Q: The target is a DUF370 domain-containing protein from Clostridia, possibly just one domain of it: MYLHIGRDMIVPQEEIVAIIDIDLSRKSDLTREFLQVAEVEGALQAVAKDEEPKSCIITTSKVYLSSISSATLLKRAESGKLNLF

The starting nanobody, numbered sequentially like the target, is: DVQLVESGGGLVQPGGSLRLSCAASGRSVATSVMGWFRQAPGKAREFVVAINVLGETYDAVSLEGRFTISRDNAKNTVYLQINSLRPEDTAVYYCASSDGFFLDDYSNEGNYDYWGQGTLVTVSS

In silico complex, binder last:
Amino acid sequence: MYLHIGRDMIVPQEEIVAIIDIDLSRKSDLTREFLQVAEVEGALQAVAKDEEPKSCIITTSKVYLSSISSATLLKRAESGKLNLF
Amino acid sequence: DVQLVESGGGLVQPGGSLRLSCAASGRSVATSVMGWFRQAPGKAREFVVAINVLGETYDAVSLEGRFTISRDNAKNTVYLQINSLRPEDTAVYYCASSDGFFLDDYSNEGNYDYWGQGTLVTVSS
């Protein structure tokens, strides 16, 4: 139901649109421009301001920069879906 | 309060290398735009290099890639590596920071909110 994205920050999984590797933002002018617009609109937030971002979590209302890798976050989200064990 | 403190300046020979440091407090270098500017005697302050939150770097084309910015997040410090030093590189070097994650023009000193007091680099002739 919720995904932990660093520090004490959790996000409802149903609000998550995408989890992307921060390196994709470097390789894609469209992704970089999206993040710049999100910042101007006040929707961009760093989860851990003292740590280098490794992933970007896009939600319906905000965009988060997390120091947790996209691979780790995707595994956490998949584990939540399979919590019936 | 934000403070930026440059160090590592001094007298160097032409062709040498030098690494300047900028220790930050009150703001994290990991999630800030950080930049280096310089001001030669009698000249306007000019852009050298910058780095944004994504680790993307922007440098002044006229400096021919001789200037490299890097950061050490554990020490909250940015560095300026200066290679192949020339007498015209003699200047006071300033560290600068912006409140934002990105800038639309990294070379515009007006986009930087915080400044250090500078460190002098002198390249002998």

A: All structures and binding outcomes here come from computation rather than measurement.

Q: Can I order L54G with F101L without worrying about losing binding?

A: No, predicted binding drops sharply, and no reliable complex emerges. In the parent sequence, Leu54 in CDR2 rests against target Ile22, Ser25 and Leu35, while Phe101 in CDR3 lies against target Glu39, Leu44 and Ala46. Shrinking both probably strips away nonpolar contact.

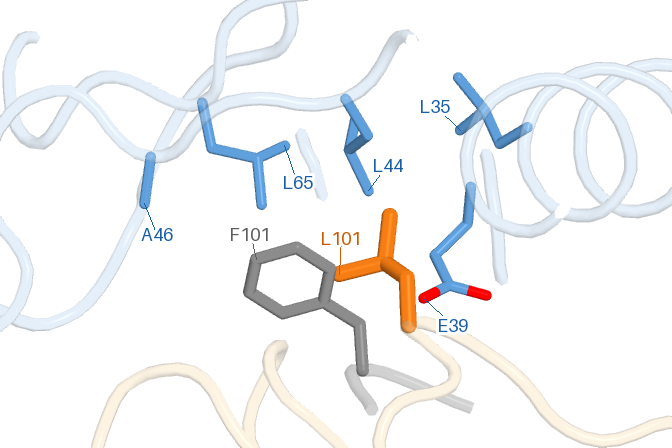
F101L near target Leu35, Glu39, Leu44, Ala46 and Leu65, with the old side chain gray, the new one orange and target residues blue. The close-ups each come from a single predicted structure, whose polar contacts are dashed; the text counts only contacts that most of the models share.

Q: Is the interaction likely to be reinforced by S28N with G100R?

A: Yes, likely reinforced, so both carry forward. In CDR1, Asn28 trades serine's hydrogen bond to the target Lys49 backbone for contact with Lys49 and Asp50. Arg100 in CDR3 only grazes target Glu39 and Val40, though its positive charge may suit the glutamate.

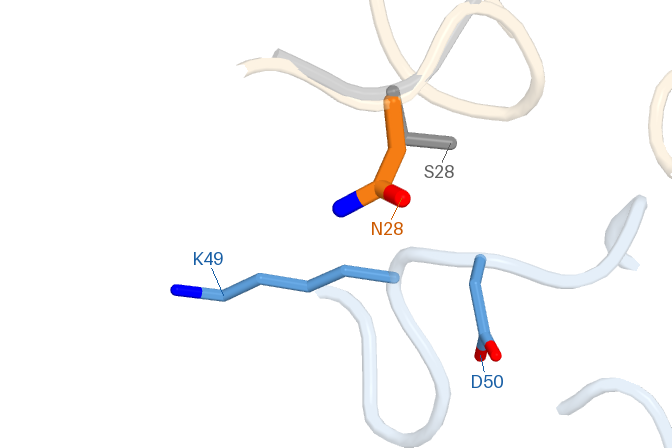
S28N beside target Lys49 and Asp50.

Q: Say whether E56Y with R100K raises binding.

A: It doesn't; predicted binding falls steeply, with no dependable pose. The pair removes the salt bridge from CDR2's Glu56 to target Arg32 and shortens the positive side chain near target Glu39. Either could matter.

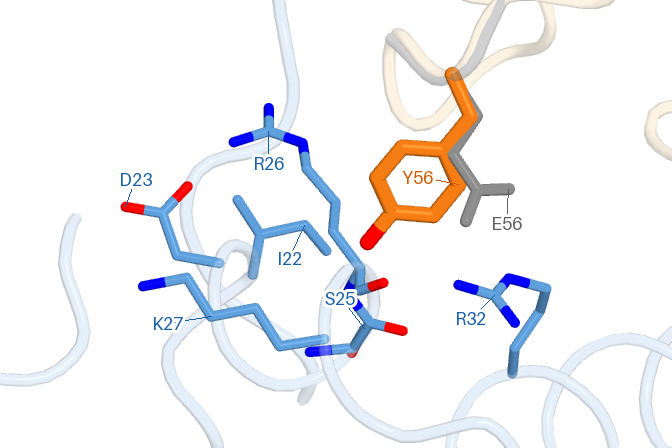
E56Y overlaid on the parent pose, near target Arg26 and Arg32.

Q: Label the A30V plus G55R variant as gain, loss or neutral.

A: A predicted gain, and both join the parent sequence. Ala30 touched target Asp50 and Glu51; Val30 touches Glu51 and Glu52. Where glycine made no lasting contact, Arg55 forms a salt bridge with target Glu52, despite lying near the positive Arg26. Framework Arg71 also pairs with Glu52, and framework Asn73 hydrogen-bonds to the Asp50 backbone. Positive charge plausibly suits this acidic target loop.

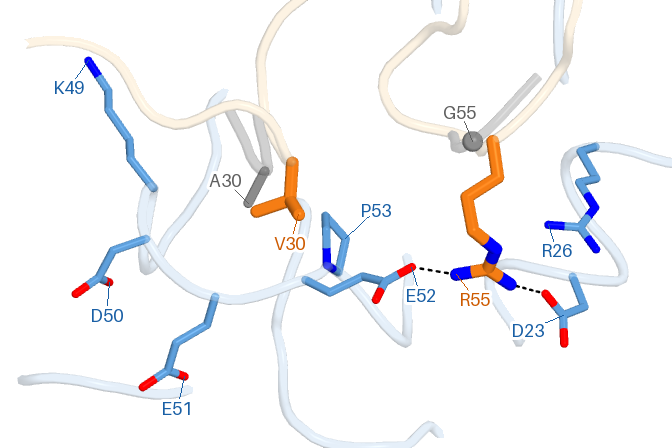
A30V and G55R near target Arg26, Asp50, Glu51 and Glu52.

Q: Is N28S with E56Y safe to order?

A: No, binding likely drops a long way. Ser28 only brushes target Lys49 and Asp50. Tyr56 touches target Arg32 but gives up glutamate's salt bridge and its contact with Arg26. Binder Val53 also leaves target Leu65.

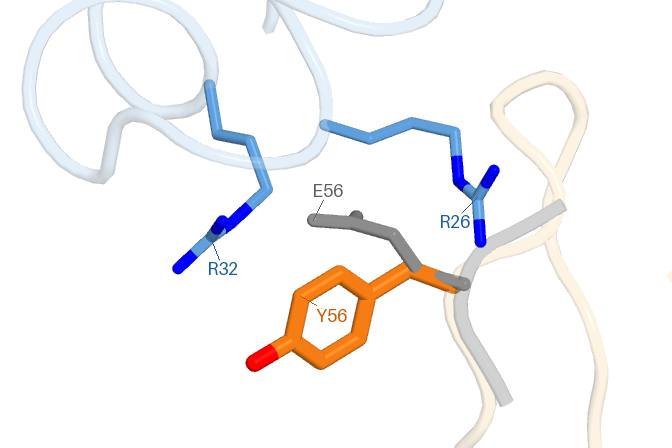
E56Y beside target Arg26 and Arg32.

Q: Are N28T and F102L likely to strengthen the interaction?

A: No, they likely undermine it. Thr28 still meets target Lys49 and Asp50. Leu102 in CDR3 keeps phenylalanine's contacts with Leu35 and Gln36 on the target helix, plus its backbone hydrogen bond to Glu39. The contacts don't explain the decline.

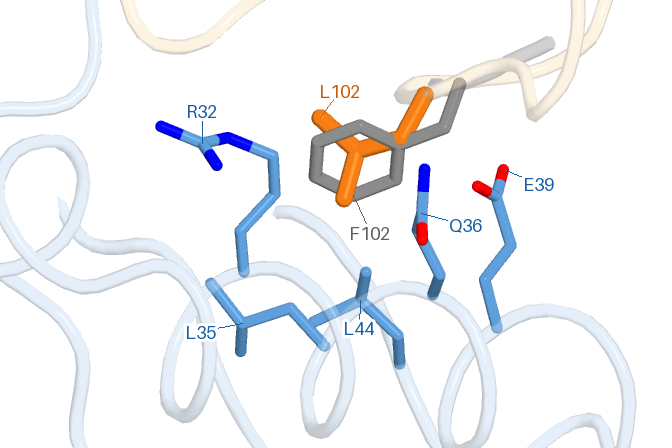
F102L beside target Leu35, Gln36 and Glu39.

Q: Does L54E with F101Y raise binding?

A: It doesn't; it lowers predicted binding greatly. Glu54 keeps target Ile22 and picks up Leu24, but loses Arg26 and Leu35. Tyr101 exchanges target Leu44 and Gln45 for Leu65. The nanobody shifts, and its Asn28 leaves target Lys49 and Asp50. Added polarity may suit these largely nonpolar spots poorly.

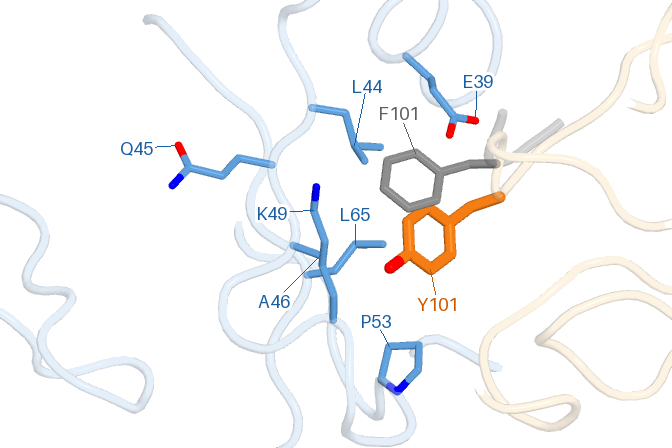
F101Y near target Glu39, Leu44, Ala46 and Leu65.

Q: Gain, loss or neutral for L54Y with F101W?

A: A large predicted loss, without a trustworthy complex. Both side chains grow, perhaps beyond the room available beside target Ile22 and Leu35 or beside Leu44 and Ala46.

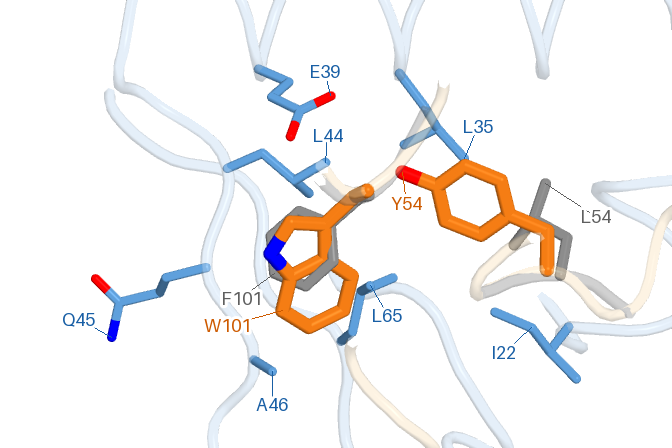
L54Y and F101W overlaid on the parent pose, near target Ile22, Leu35, Leu44 and Ala46.

Q: Can I order V53M with F101S and expect to keep binding?

A: No, expect a steep drop. Met53 retains valine's contacts with target Pro53 and Leu65. Ser101 adds a hydrogen bond to target Glu39 but abandons Leu44, Gln45 and Ala46, and CDR1 loses contacts too. The polar bond probably cannot replace the ring's broad coverage.

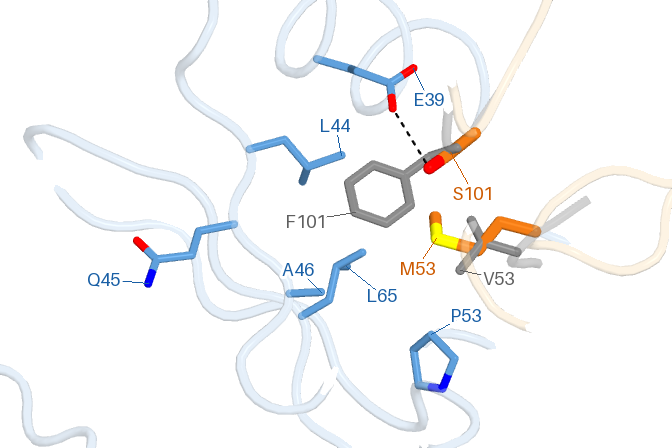
V53M and F101S near target Glu39, Leu44, Ala46, Pro53 and Leu65.

Q: Is the interaction likely to be reinforced by V30T with F102W?

A: No, likely much weakened. Thr30 adds target Asp50 to valine's contacts. Trp102 reaches target Leu44 but loses the backbone hydrogen bond to Glu39, while binder Val53 and Leu54 separate from target Leu65 and Leu35. The larger ring may push its neighbors off.

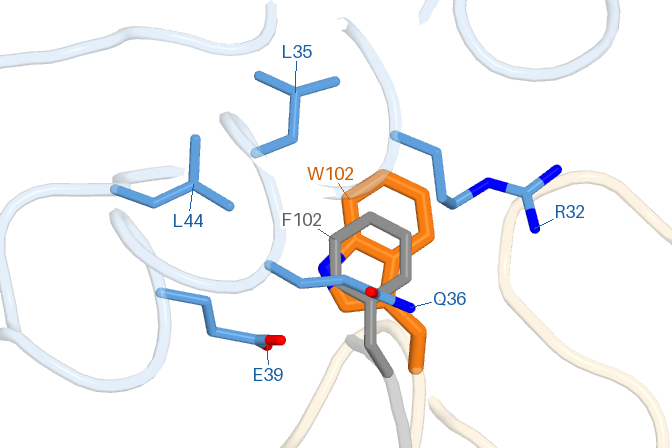
F102W near target Leu35, Gln36, Glu39 and Leu44.

Q: Say whether T31L with F102Y raises binding.

A: It doesn't; predicted binding is far lower. Leu31 in CDR1 gains target Ala46 but has no hydroxyl to maintain threonine's hydrogen bond to the Lys49 backbone. Tyr102 stays against target Leu35 and Gln36, yet its backbone bond to Glu39 disappears. Both missing bonds may contribute.

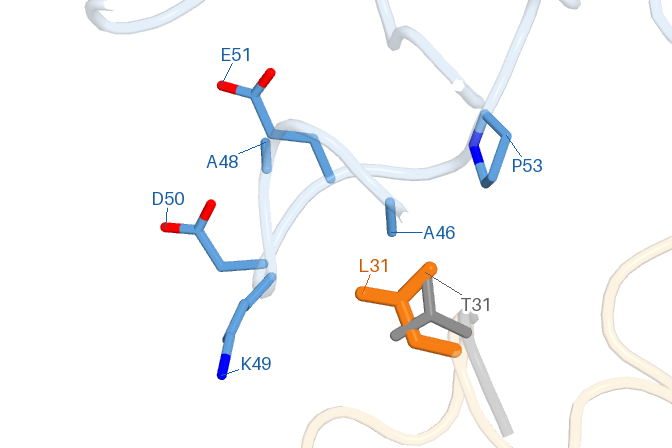
T31L beside target Ala46, Lys49 and Pro53.

Q: How would you label R100N with L103S?

A: A large predicted loss. Asn100 touches target Glu39 as arginine did, but lacks its complementary charge. Leu103 had no persistent contact, and Ser103 merely skims target Gln36. Binder Val53 and Leu54 also lose their leucine partners on the target, so the effect may be partly indirect.

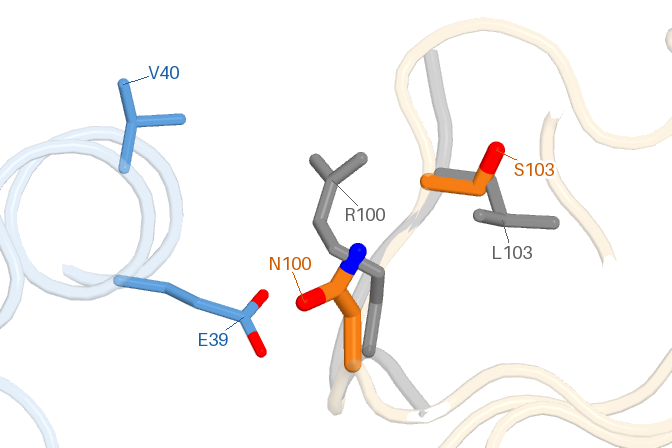
R100N and L103S with target Glu39 and Val40.

Q: Can I order E56Y with F102L without worrying about binding?

A: Yes, binding should improve, and both carry forward. Tyr56 lies against target Arg26 and Arg32, replacing the salt bridge to Arg32 with a hydrogen bond; aromatic rings often sit well against arginine. Leu102 preserves phenylalanine's contacts. Binder Leu54 gains contact with Arg32 but loses its backbone bond to Arg26. Each substitution appeared earlier in a losing pair, so its effect seems to depend on context.

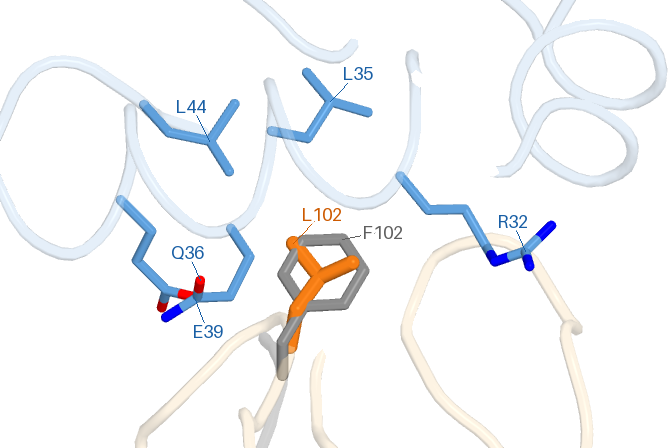
F102L beside target Arg32, Leu35, Gln36 and Glu39.

Q: Would Y58H with F101W reinforce the interaction?

A: No, it is likely badly undermined, and no convincing pose appears. Tyr58 in CDR2 only grazed target Arg32, whereas Phe101 covered target Glu39, Leu44, Gln45 and Ala46. Tryptophan at 101 is the stronger suspect, having featured in an earlier steep loss.

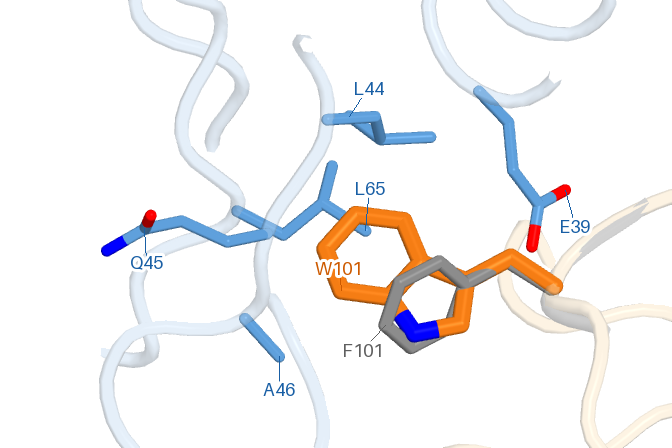
F101W overlaid on the parent pose, near target Glu39, Leu44, Gln45 and Ala46.

Q: Does L54Q with L102Y raise binding?

A: It doesn't; predicted binding falls sharply. Gln54 hydrogen-bonds to the target Ile22 backbone but gives up leucine's contacts with Arg26, Arg32 and Leu35. Tyr102 keeps its predecessor's contacts and adds target Leu44, while binder Tyr56 loses its bond to Arg32. A loosened CDR2 is a plausible cause.

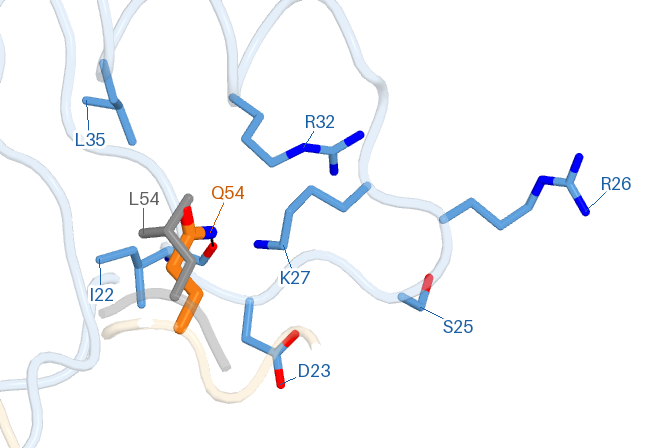
L54Q near target Ile22, Arg26, Arg32 and Leu35.

Q: Label L54G with Y56W as gain, loss or neutral.

A: Loss, and predicted to be large. Gly54 hardly reaches target Ile22 and Asp23. Trp56 spreads across target Ser25, Arg26 and Arg32 without tyrosine's hydrogen bond. Its bulk apparently does not make up for the missing leucine.

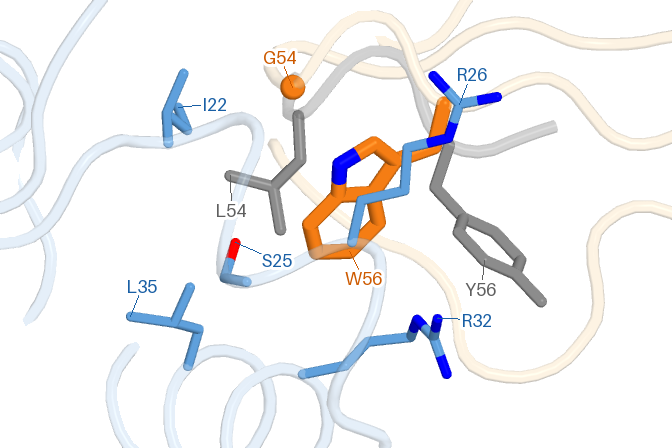
L54G and Y56W near target Ile22, Ser25, Arg26, Arg32 and Leu35.

Q: Can I order V30E with R100Y without risking binding?

A: No, binding likely drops heavily, and the complex cannot be placed reliably. Glu30 puts negative charge where valine met target Glu51 and Glu52, inviting repulsion. Tyr100 removes the salt bridge that Arg100 makes with target Glu39 in the current parent sequence.

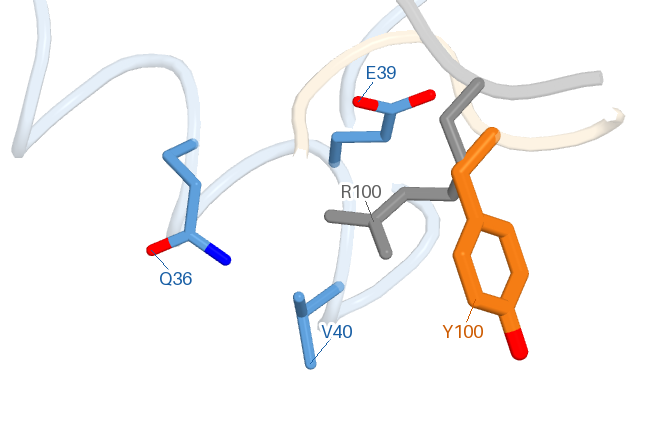
R100Y overlaid on the parent pose, near target Gln36, Glu39 and Val40.

Q: Is the interaction likely to be reinforced by N28S with L54I?

A: No, likely left about as is, so the parent sequence stays. Ser28 swaps asparagine's contacts for a hydrogen bond to the target Lys49 backbone. Ile54 touches target Ile22, Arg26, Arg32 and Leu35 just as leucine does, suggesting that a similarly sized nonpolar side chain fits.

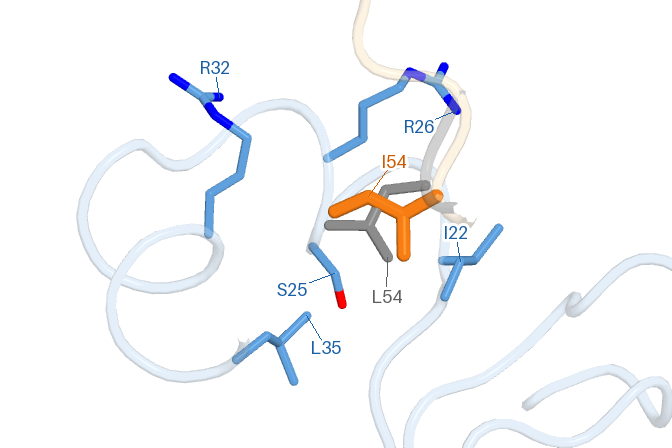
L54I near target Ile22, Arg26, Arg32 and Leu35.

Q: Say whether V30D with L54R raises binding.

A: It doesn't; predicted binding is far weaker, with no credible pose. Asp30 would face target Glu51 and Glu52, and Arg54 would replace leucine beside target Arg26 and Arg32. Like charges probably repel at both sites.

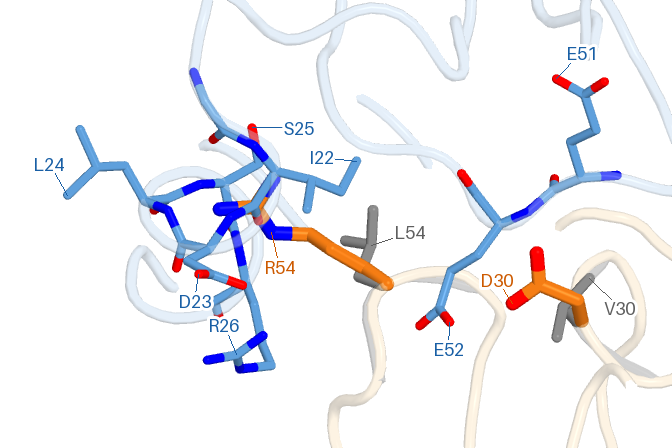
V30D and L54R overlaid on the parent pose, near target Ile22, Arg26, Glu51 and Glu52.

Q: Which design comes out best overall?

A: The one from round 13, carrying S28N, A30V, G55R, E56Y, G100R and F102L. Its modelled interface is confident, and it is predicted to bind far better than the starting nanobody.

Its sequence is: DVQLVESGGGLVQPGGSLRLSCAASGRNVVTSVMGWFRQAPGKAREFVVAINVLRYTYDAVSLEGRFTISRDNAKNTVYLQINSLRPEDTAVYYCASSDRFLLDDYSNEGNYDYWGQGTLVTVSS

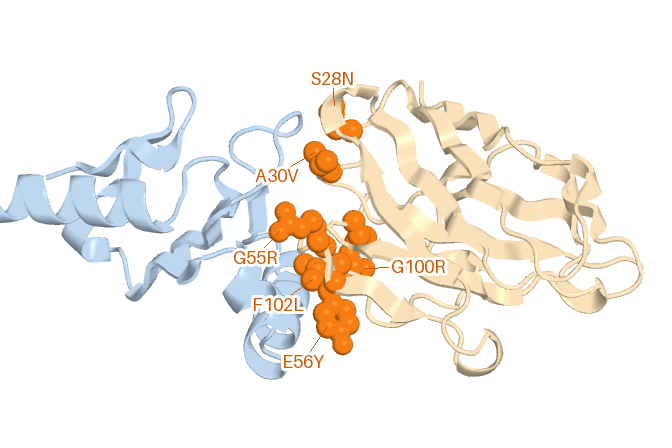
The final complex, with the target pale blue, the binder pale orange and side chains that differ from the start as orange spheres.

Q: What does this target want from a binder?

A: The substitutions all came in pairs, so single-position preferences are inferences. The predictions favor a nonpolar core: leucine or isoleucine at binder position 54 against target Ile22 and Leu35, phenylalanine at 101 over Leu44 and Ala46, and leucine or phenylalanine at 102 against Leu35 and Gln36. The backbone at 101 and 102 hydrogen-bonds to target Glu39, and binder Val53 covers target Pro53 and Leu65.

Around that core, they favor arginine at 55 for target Asp23 and Glu52, arginine at 100 for Glu39, and tyrosine at 56 against Arg26 and Arg32, at least alongside Leu102. Binder Asn28, Val30 and Thr31 line the target loop from Lys49 to Pro53, supported by framework Arg71 and Asn73.

They disfavor acidic residues at 30; glycine, polar, charged or aromatic residues at 54; every replacement tried for Phe101 or Arg100; and tyrosine or tryptophan at 102.